The starting design was a nanobody bound, in the model, against a largely helical surface of UPF0122 protein GX717_06285 from a Clostridiaceae bacterium. All structures and binding changes described here were predicted by computation, and none was observed in an experiment.

Target sequence: MAEAALMLDFYGALLTPRSVETMSLYYNEDLSLAEIAYHFDISRQSVHDTLKRGRRQLLDYESKLGLVAKARCRRSCIEQINSALLAGDIDQVYIHLQHMAELE

Starting nanobody: QVQLQESGGGLVQPGGSLRLSCAASGSISSINAMGWYRQTPGNQRELVATILFNGSADYADSLKGRFTISRENAENTVYLQMNSLKPEDTAIYYCKYSAIGSRGSLYEYWGQGTQVTVSS

Modelled complex:
Amino acid sequence: MAEAALMLDFYGALLTPRSVETMSLYYNEDLSLAEIAYHFDISRQSVHDTLKRGRRQLLDYESKLGLVAKARCRRSCIEQINSALLAGDIDQVYIHLQHMAELE
Amino acid sequence: QVQLQESGGGLVQPGGSLRLSCAASGSISSINAMGWYRQTPGNQRELVATILFNGSADYADSLKGRFTISRENAENTVYLQMNSLKPEDTAIYYCKYSAIGSRGSLYEYWGQGTQVTVSS
Repeated sequence: MAEAALMLDFYGALLTPRSVETMSLYYNEDLSLAEIAYHFDISRQSVHDTLKRGRRQLLDYESKLGLVAKARCRRSCIEQINSALLAGDIDQVYIHLQHMAELE
Repeated sequence: QVQLQESGGGLVQPGGSLRLSCAASGSISSINAMGWYRQTPGNQRELVATILFNGSADYADSLKGRFTISRENAENTVYLQMNSLKPEDTAIYYCKYSAIGSRGSLYEYWGQGTQVTVSS
């Protein structure tokens, strides 16, 4: 669940602490709804609703700010630079470096 | 997988209006966002407007008031109403669909783009 962790890294400060804790236990720690419900002494439905609300909020922030999309593009550029270097294609290295600089 | 079909682009005179549409089909998530981006040659795609599955919309500050995004959830279709068009609005307009699945994965899909040209 690397993508959920990345979204929490970018946007977690904009969510409530309980939402971040719940999402981290579910997506990063792989706890079940029942295990999280027991941990917080709440119902499984409440955990499910918190996760659903958290996904909605993360999607809202990502749709406006695009930080995950930029990080993915940056990673792709780095991969392409590595491939171009291995092929000795210096012109392609510069092209991908320019693309990566434009993402900033 | 999600497929996007854009339509509504074309040539229009300054001050005119166009309405873009984008229909999404395939494996549509209940928690999704759709939006419009535009791109001119030599520049990065820029956000125009987004709309969340619940109708919550947001706009690029410079375009607020001239462009309106809306959606029809039963049809999984998003619209961009563009009024008072200016030559600087000339661009390829791309539809974007994004969603976060129950497992926390971010899915993003782009349309092929539709040309909007504003000139006399």

Residues are numbered sequentially along each chain, without an antibody numbering scheme. CDR1 and CDR2 lay along the target's helical stretch from Lys52 to Lys64, with the binder's Ala33 and Leu52 against target Leu59, and its Phe53 against target Arg56. CDR3 placed Ile100 among the target's Met7, Arg55, Leu58 and Leu59, and its backbone made hydrogen bonds to target Glu3, Ala4, Tyr27 and Arg72. This design was the first lead, and each variant was built on and compared with the current lead.

G101K and L106K, made together in CDR3, ranked far lower. Gly101 had only grazed the target's Tyr27 and Arg55, while Leu106 had rested on target Met7, Glu62, Val68 and Arg72. The variant could not be placed reliably. Lysines beside those arginines may have been repelled, but neither change was tested alone.

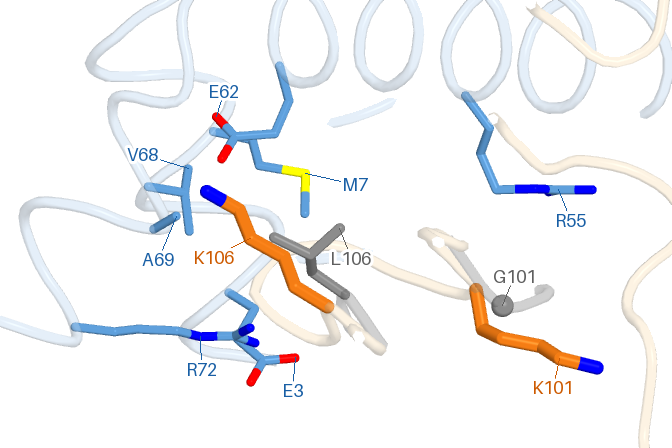
L106K and G101K overlaid on the earlier pose near target Met7, Arg55 and Arg72, with old side chains gray, new ones orange and target residues blue. These views use one predicted model apiece and draw its polar contacts as dashes; some don't hold up in repeat predictions, and the text doesn't count them.

D58Y in CDR2 also ranked far lower. Asp58 had lain against the target's Lys64, and with tyrosine the binding mode became uncertain. A bulky neutral ring was probably a poor substitute for an acid next to that lysine.

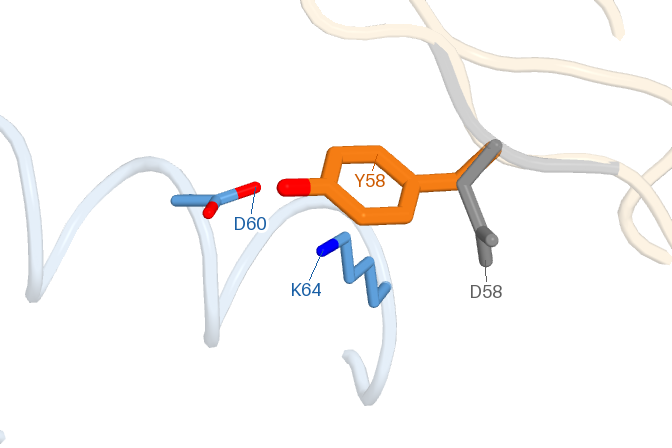
D58Y overlaid on the earlier pose, with target Asp60 and Lys64.

With L52F, the ranking fell sharply. Leu52 of CDR2 had fitted against the target's Leu59 and Asp60, and no dependable pose emerged for phenylalanine. Both side chains are hydrophobic, so size or shape was the likelier problem.

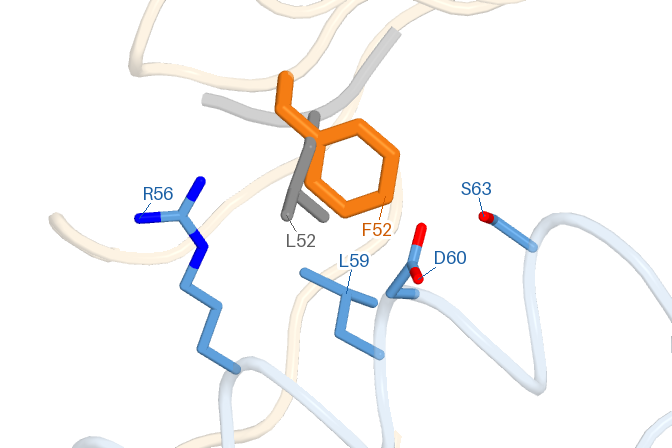
L52F beside target Arg56, Leu59, Asp60 and Ser63.

The pair T50N and R103Y ranked far below the current lead. Thr50 in CDR2 had touched the target's Ser63, and Arg103 in CDR3 its Met1. The model did not settle on a complex, leaving it unclear which change was responsible.

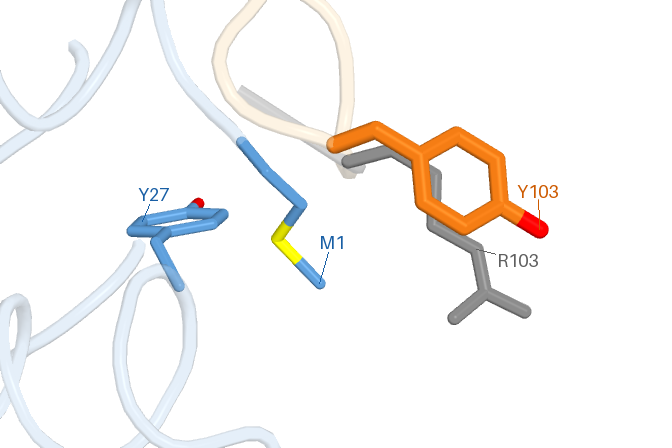
R103Y with target Met1 and Tyr27.

A99Q in CDR3 ranked lower. Glutamine, like alanine, only brushed the target's Leu59, while the binder's Leu106 lost contact with target Met7. The larger side chain added nothing and may have disturbed the loop.

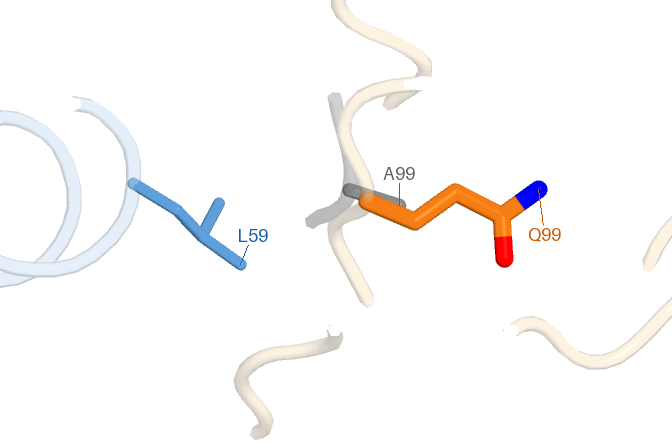
A99Q next to target Leu59.

R103Q left the ranking about level. The contact with target Met1 gave way to a faint one with target Tyr27, suggesting that the arginine contributed little in this design. It stayed in the lead.

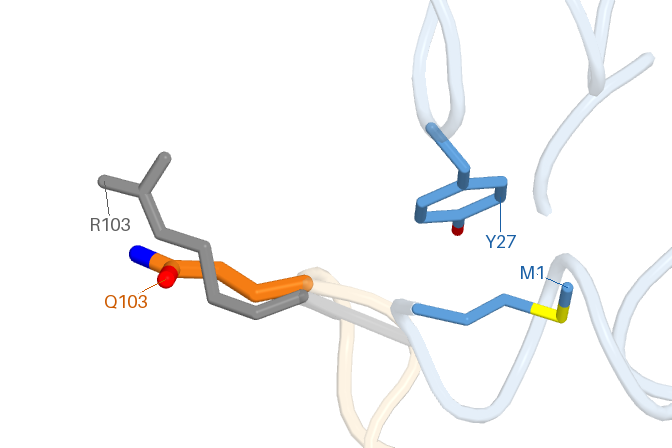
R103Q between target Met1 and Tyr27.

S98K ranked much lower. Ser98 of CDR3 had made only marginal contact with the target's Leu59, and the lysine variant had no trustworthy pose. There may have been no room for a long, charged side chain, though the contacts did not establish this.

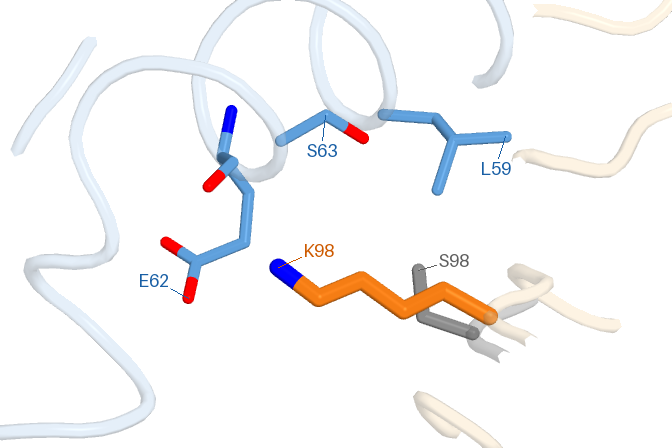
S98K near target Leu59, Glu62 and Ser63.

A99V ranked lower. Alanine's light touch on target Leu59 was replaced by an uncertain placement of the binder. With both a polar and a hydrophobic enlargement faring poorly, position 99 seemed to need a small residue.

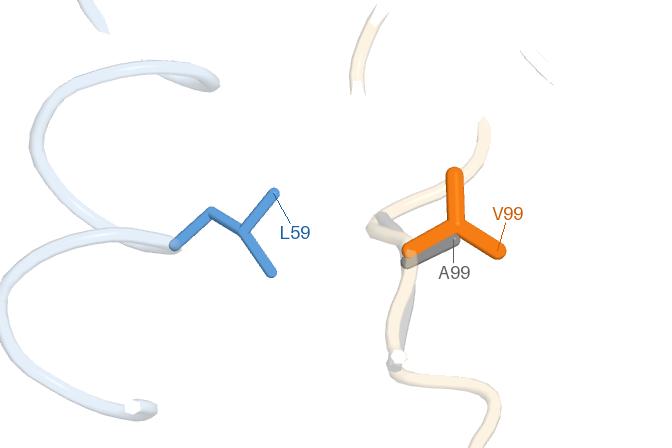
A99V next to target Leu59.

G104L ranked higher and became the current lead. Gly104 in CDR3 had offered a backbone hydrogen bond to the target's Ala4. Leucine instead nestled among target Ala4, Met7, Met23, Tyr27, Arg55 and Leu58, and filling this mostly nonpolar pocket plausibly drove the gain. Elsewhere, binder Arg103 formed a salt bridge with target Asp30, and binder Leu106 reached target Ala69. The target's Arg72 lost its packing against Leu106 and its salt bridge to binder Glu108.

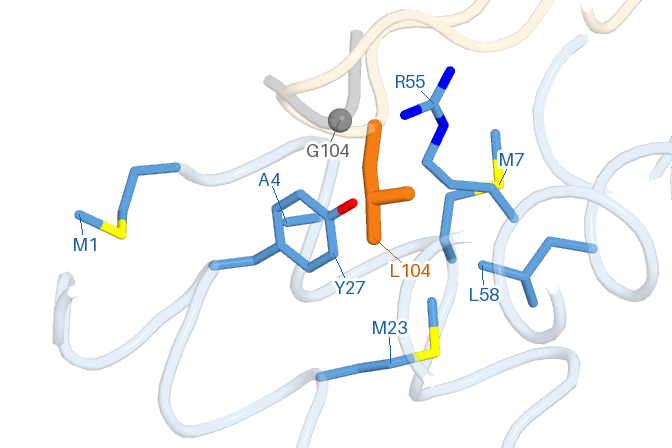
G104L among target Ala4, Met7, Met23, Tyr27, Arg55 and Leu58.

L104V, made on this new lead, ranked far lower. Leucine's pocket contacts gave way to a pose too uncertain to interpret. Valine is shorter and branches close to the backbone, so it probably could not fill the same space.

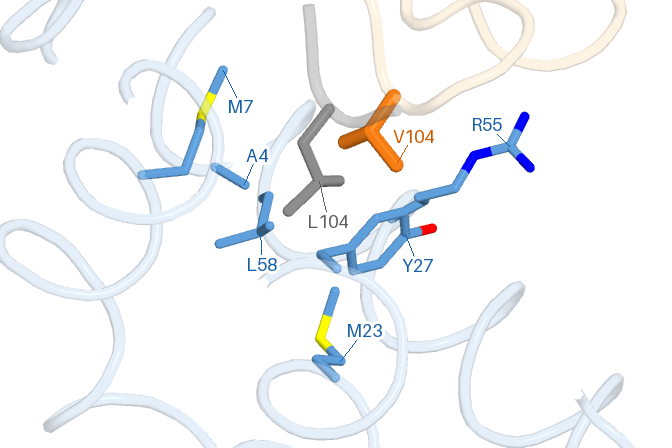
L104V overlaid on the earlier pose, with target Met7, Met23, Tyr27 and Leu58.

Combining L104V with S105G ranked far lower as well. Ser105 had scarcely met the target's Glu3, and again no reliable complex was predicted. Any flexibility that glycine added did not make up for losing the leucine.

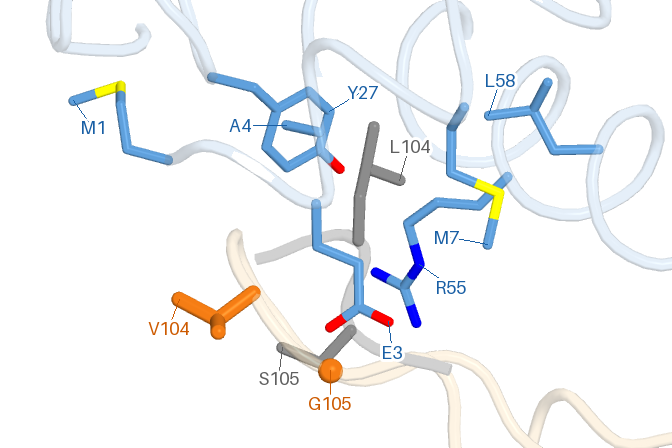
L104V and S105G overlaid on the earlier pose, near target Glu3, Ala4, Met7 and Tyr27.

I100T dropped far down the ranking. Ile100 had sat against the target's Met7, Leu58 and Leu59, and the threonine variant could not be positioned with confidence. Threonine keeps the branching but is smaller and carries a hydroxyl, which likely suited this greasy patch poorly.

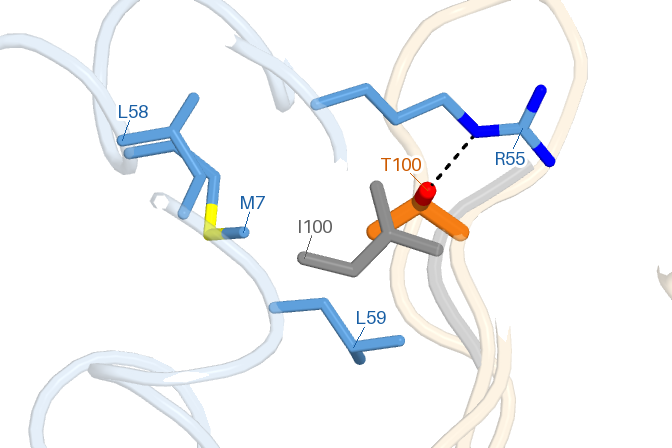
I100T with target Met7, Arg55, Leu58 and Leu59.

N54D in CDR2 ranked higher and was carried forward. Asn54 had had no consistent partner, whereas aspartate formed a salt bridge with the target's Arg56. The two residues are nearly the same shape, which pointed to charge as the cause. The binder's Arg103 also gained a hydrogen bond to the backbone of target Tyr27.

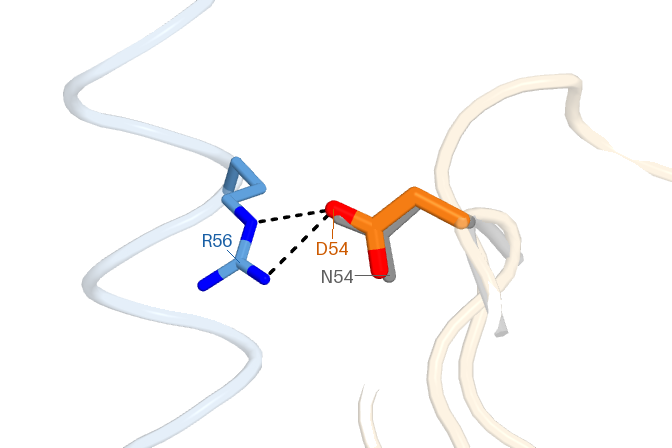
N54D with target Arg56.

I31S with D58E ranked about the same as the current lead and was not kept. In CDR1, Ile31 had leaned on the target's Lys52, while serine only skimmed target Leu59. Asp58 had been salt-bridged to target Lys64 but close to the like-charged target Asp60; glutamate still touched Lys64 and had neither charge interaction. Binder Phe53 gained contact with Leu59, and Arg103 lost its bond to Tyr27. These gains and losses may have cancelled.

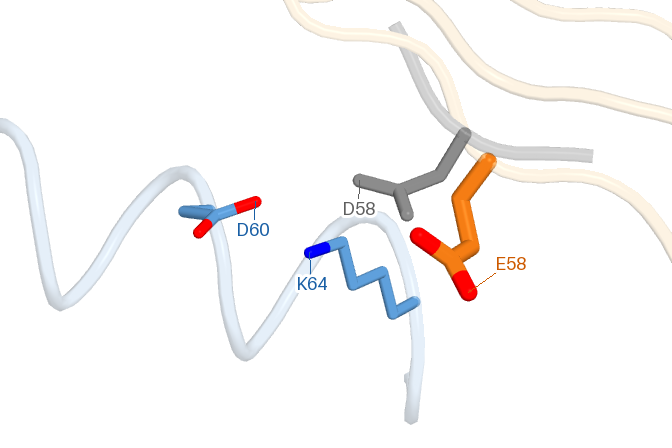
D58E with target Asp60 and Lys64.

L104V, now in the design carrying Asp54, ranked lower. This time its contacts could be read: valine kept the target's Ala4, Met7 and Tyr27 but no longer reached Met23, Arg55 or Leu58. Binder Thr50 also left target Ser63, and the bond from Arg103 to Tyr27 disappeared. This supported the idea that valine was too short for the pocket.

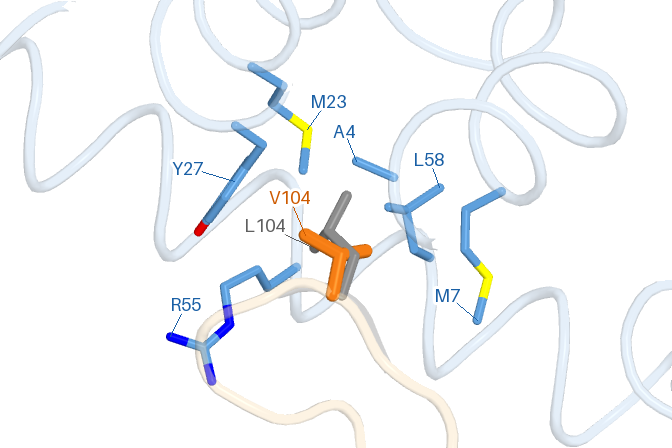
L104V among target Ala4, Met7, Met23, Tyr27, Arg55 and Leu58.

S56R in CDR2 ranked far lower. The binder's Ser56 had been in slight contact with the target's Arg56. In the variant, the nanobody took a different pose, with its new arginine salt-bridged to target Glu79. Repulsion between the two arginines may have disfavored the original arrangement.

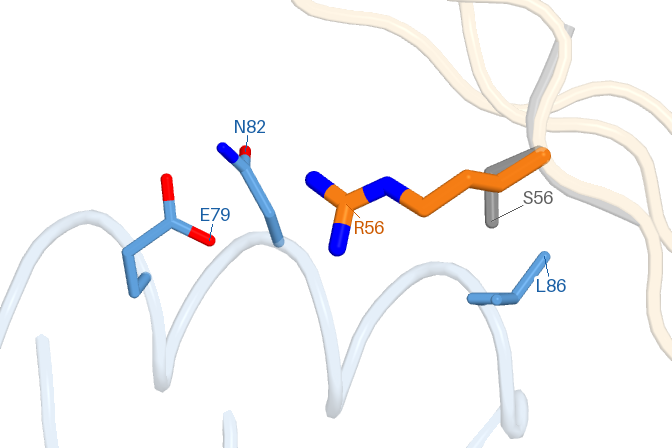
S56R with the old binder overlaid on the new pose, near target Glu79, Asn82 and Leu86.

Together, A33P and G101A ranked far beneath the current lead. Ala33 had rested on the target's Leu59, and Gly101 had grazed target Arg55. No convincing pose remained. Both changes restrict the backbone, which could have distorted either loop, but their effects could not be separated.

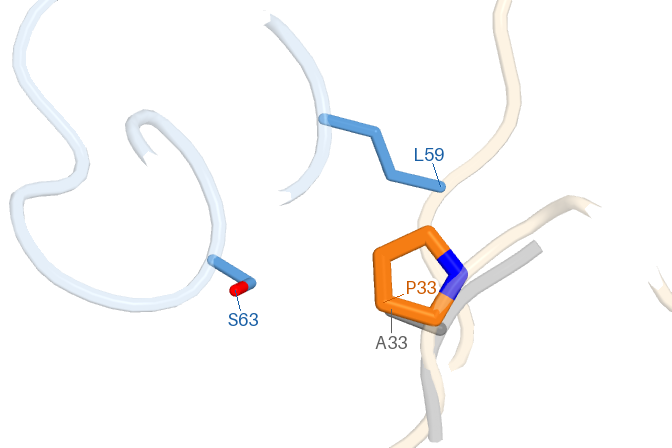
A33P overlaid on the earlier pose, with target Leu59 and Ser63.

S102I with L104W ranked lower. Ser102 had made a backbone hydrogen bond to the target's Tyr27, which isoleucine only brushed. Tryptophan still occupied the pocket, reaching target Leu8 but giving up Arg55. The binder also lost the links from Arg103 to target Tyr27 and from Leu106 to target Ala69. The large ring may have displaced the loop, although S102I could equally have been responsible.

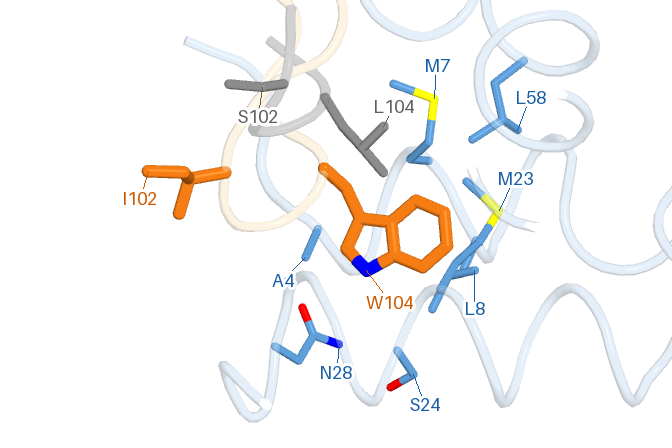
L104W and S102I near target Ala4, Met7, Leu8, Met23 and Leu58.

I31Y with L106W ranked higher and took over as the current lead. Tyr31 exchanged isoleucine's contact with the target's Lys52 for contacts with target Arg55 and Arg56, whose flat charged groups can pair well with an aromatic ring. Trp106 kept target Met7 and Glu62, left Val68 and Ala69, and spread onto Leu59 and Ser63; its backbone bonded to target Glu3 in place of Arg72. Binder Phe53 gained Leu59, and Gly101 made a backbone hydrogen bond to Arg55. Meanwhile, binder Thr50 lost Ser63, and Leu104 lost Met7 and Met23. Broader coverage of the helix may explain the improvement, but neither aromatic residue could be credited alone.

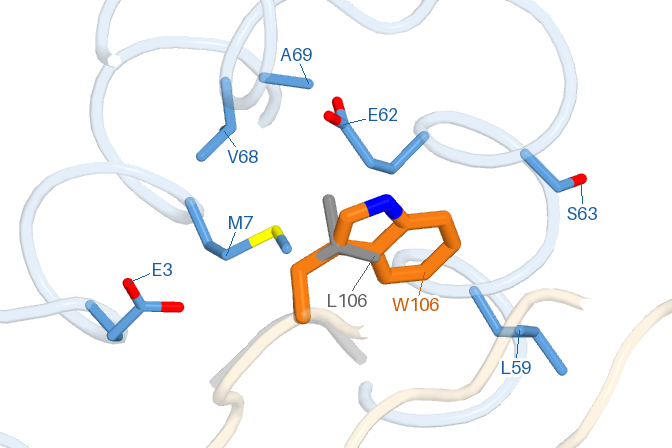
L106W with target Glu3, Met7, Leu59, Glu62 and Ser63.

That design, carrying I31Y, N54D, G104L and L106W, was the best overall. It ranked far higher than the start, and its interface was predicted with confidence.

Final nanobody: QVQLQESGGGLVQPGGSLRLSCAASGSISSYNAMGWYRQTPGNQRELVATILFDGSADYADSLKGRFTISRENAENTVYLQMNSLKPEDTAIYYCKYSAIGSRLSWYEYWGQGTQVTVSS

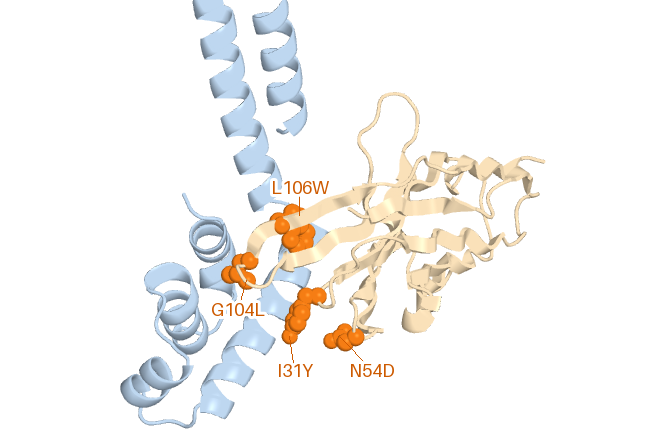
The whole final complex, with the target pale blue, the binder pale orange and the side chains that differ from the start as orange spheres.

For this target, the predictions favored hydrophobic coverage of its Met7, Leu58 and Leu59, with complementary charges around the edge. In the binder, that meant isoleucine at 100, leucine at 52, and leucine at 104 to reach the pocket by target Ala4 and Tyr27. Aspartate at 54 suited target Arg56, an acid at 58 suited target Lys64, and Arg103 paired with target Asp30 once Leu104 was present. Tyr31 and Trp106 were favored as a pair.

The predictions argued against enlarging the binder's Ser98, Ala99 or Leu52, shortening Leu104 to valine, making position 100 polar, or placing tyrosine at 58 or arginine at 56. Gly101 was replaced only alongside other changes, but both such variants ranked far lower, so keeping it was the safer choice.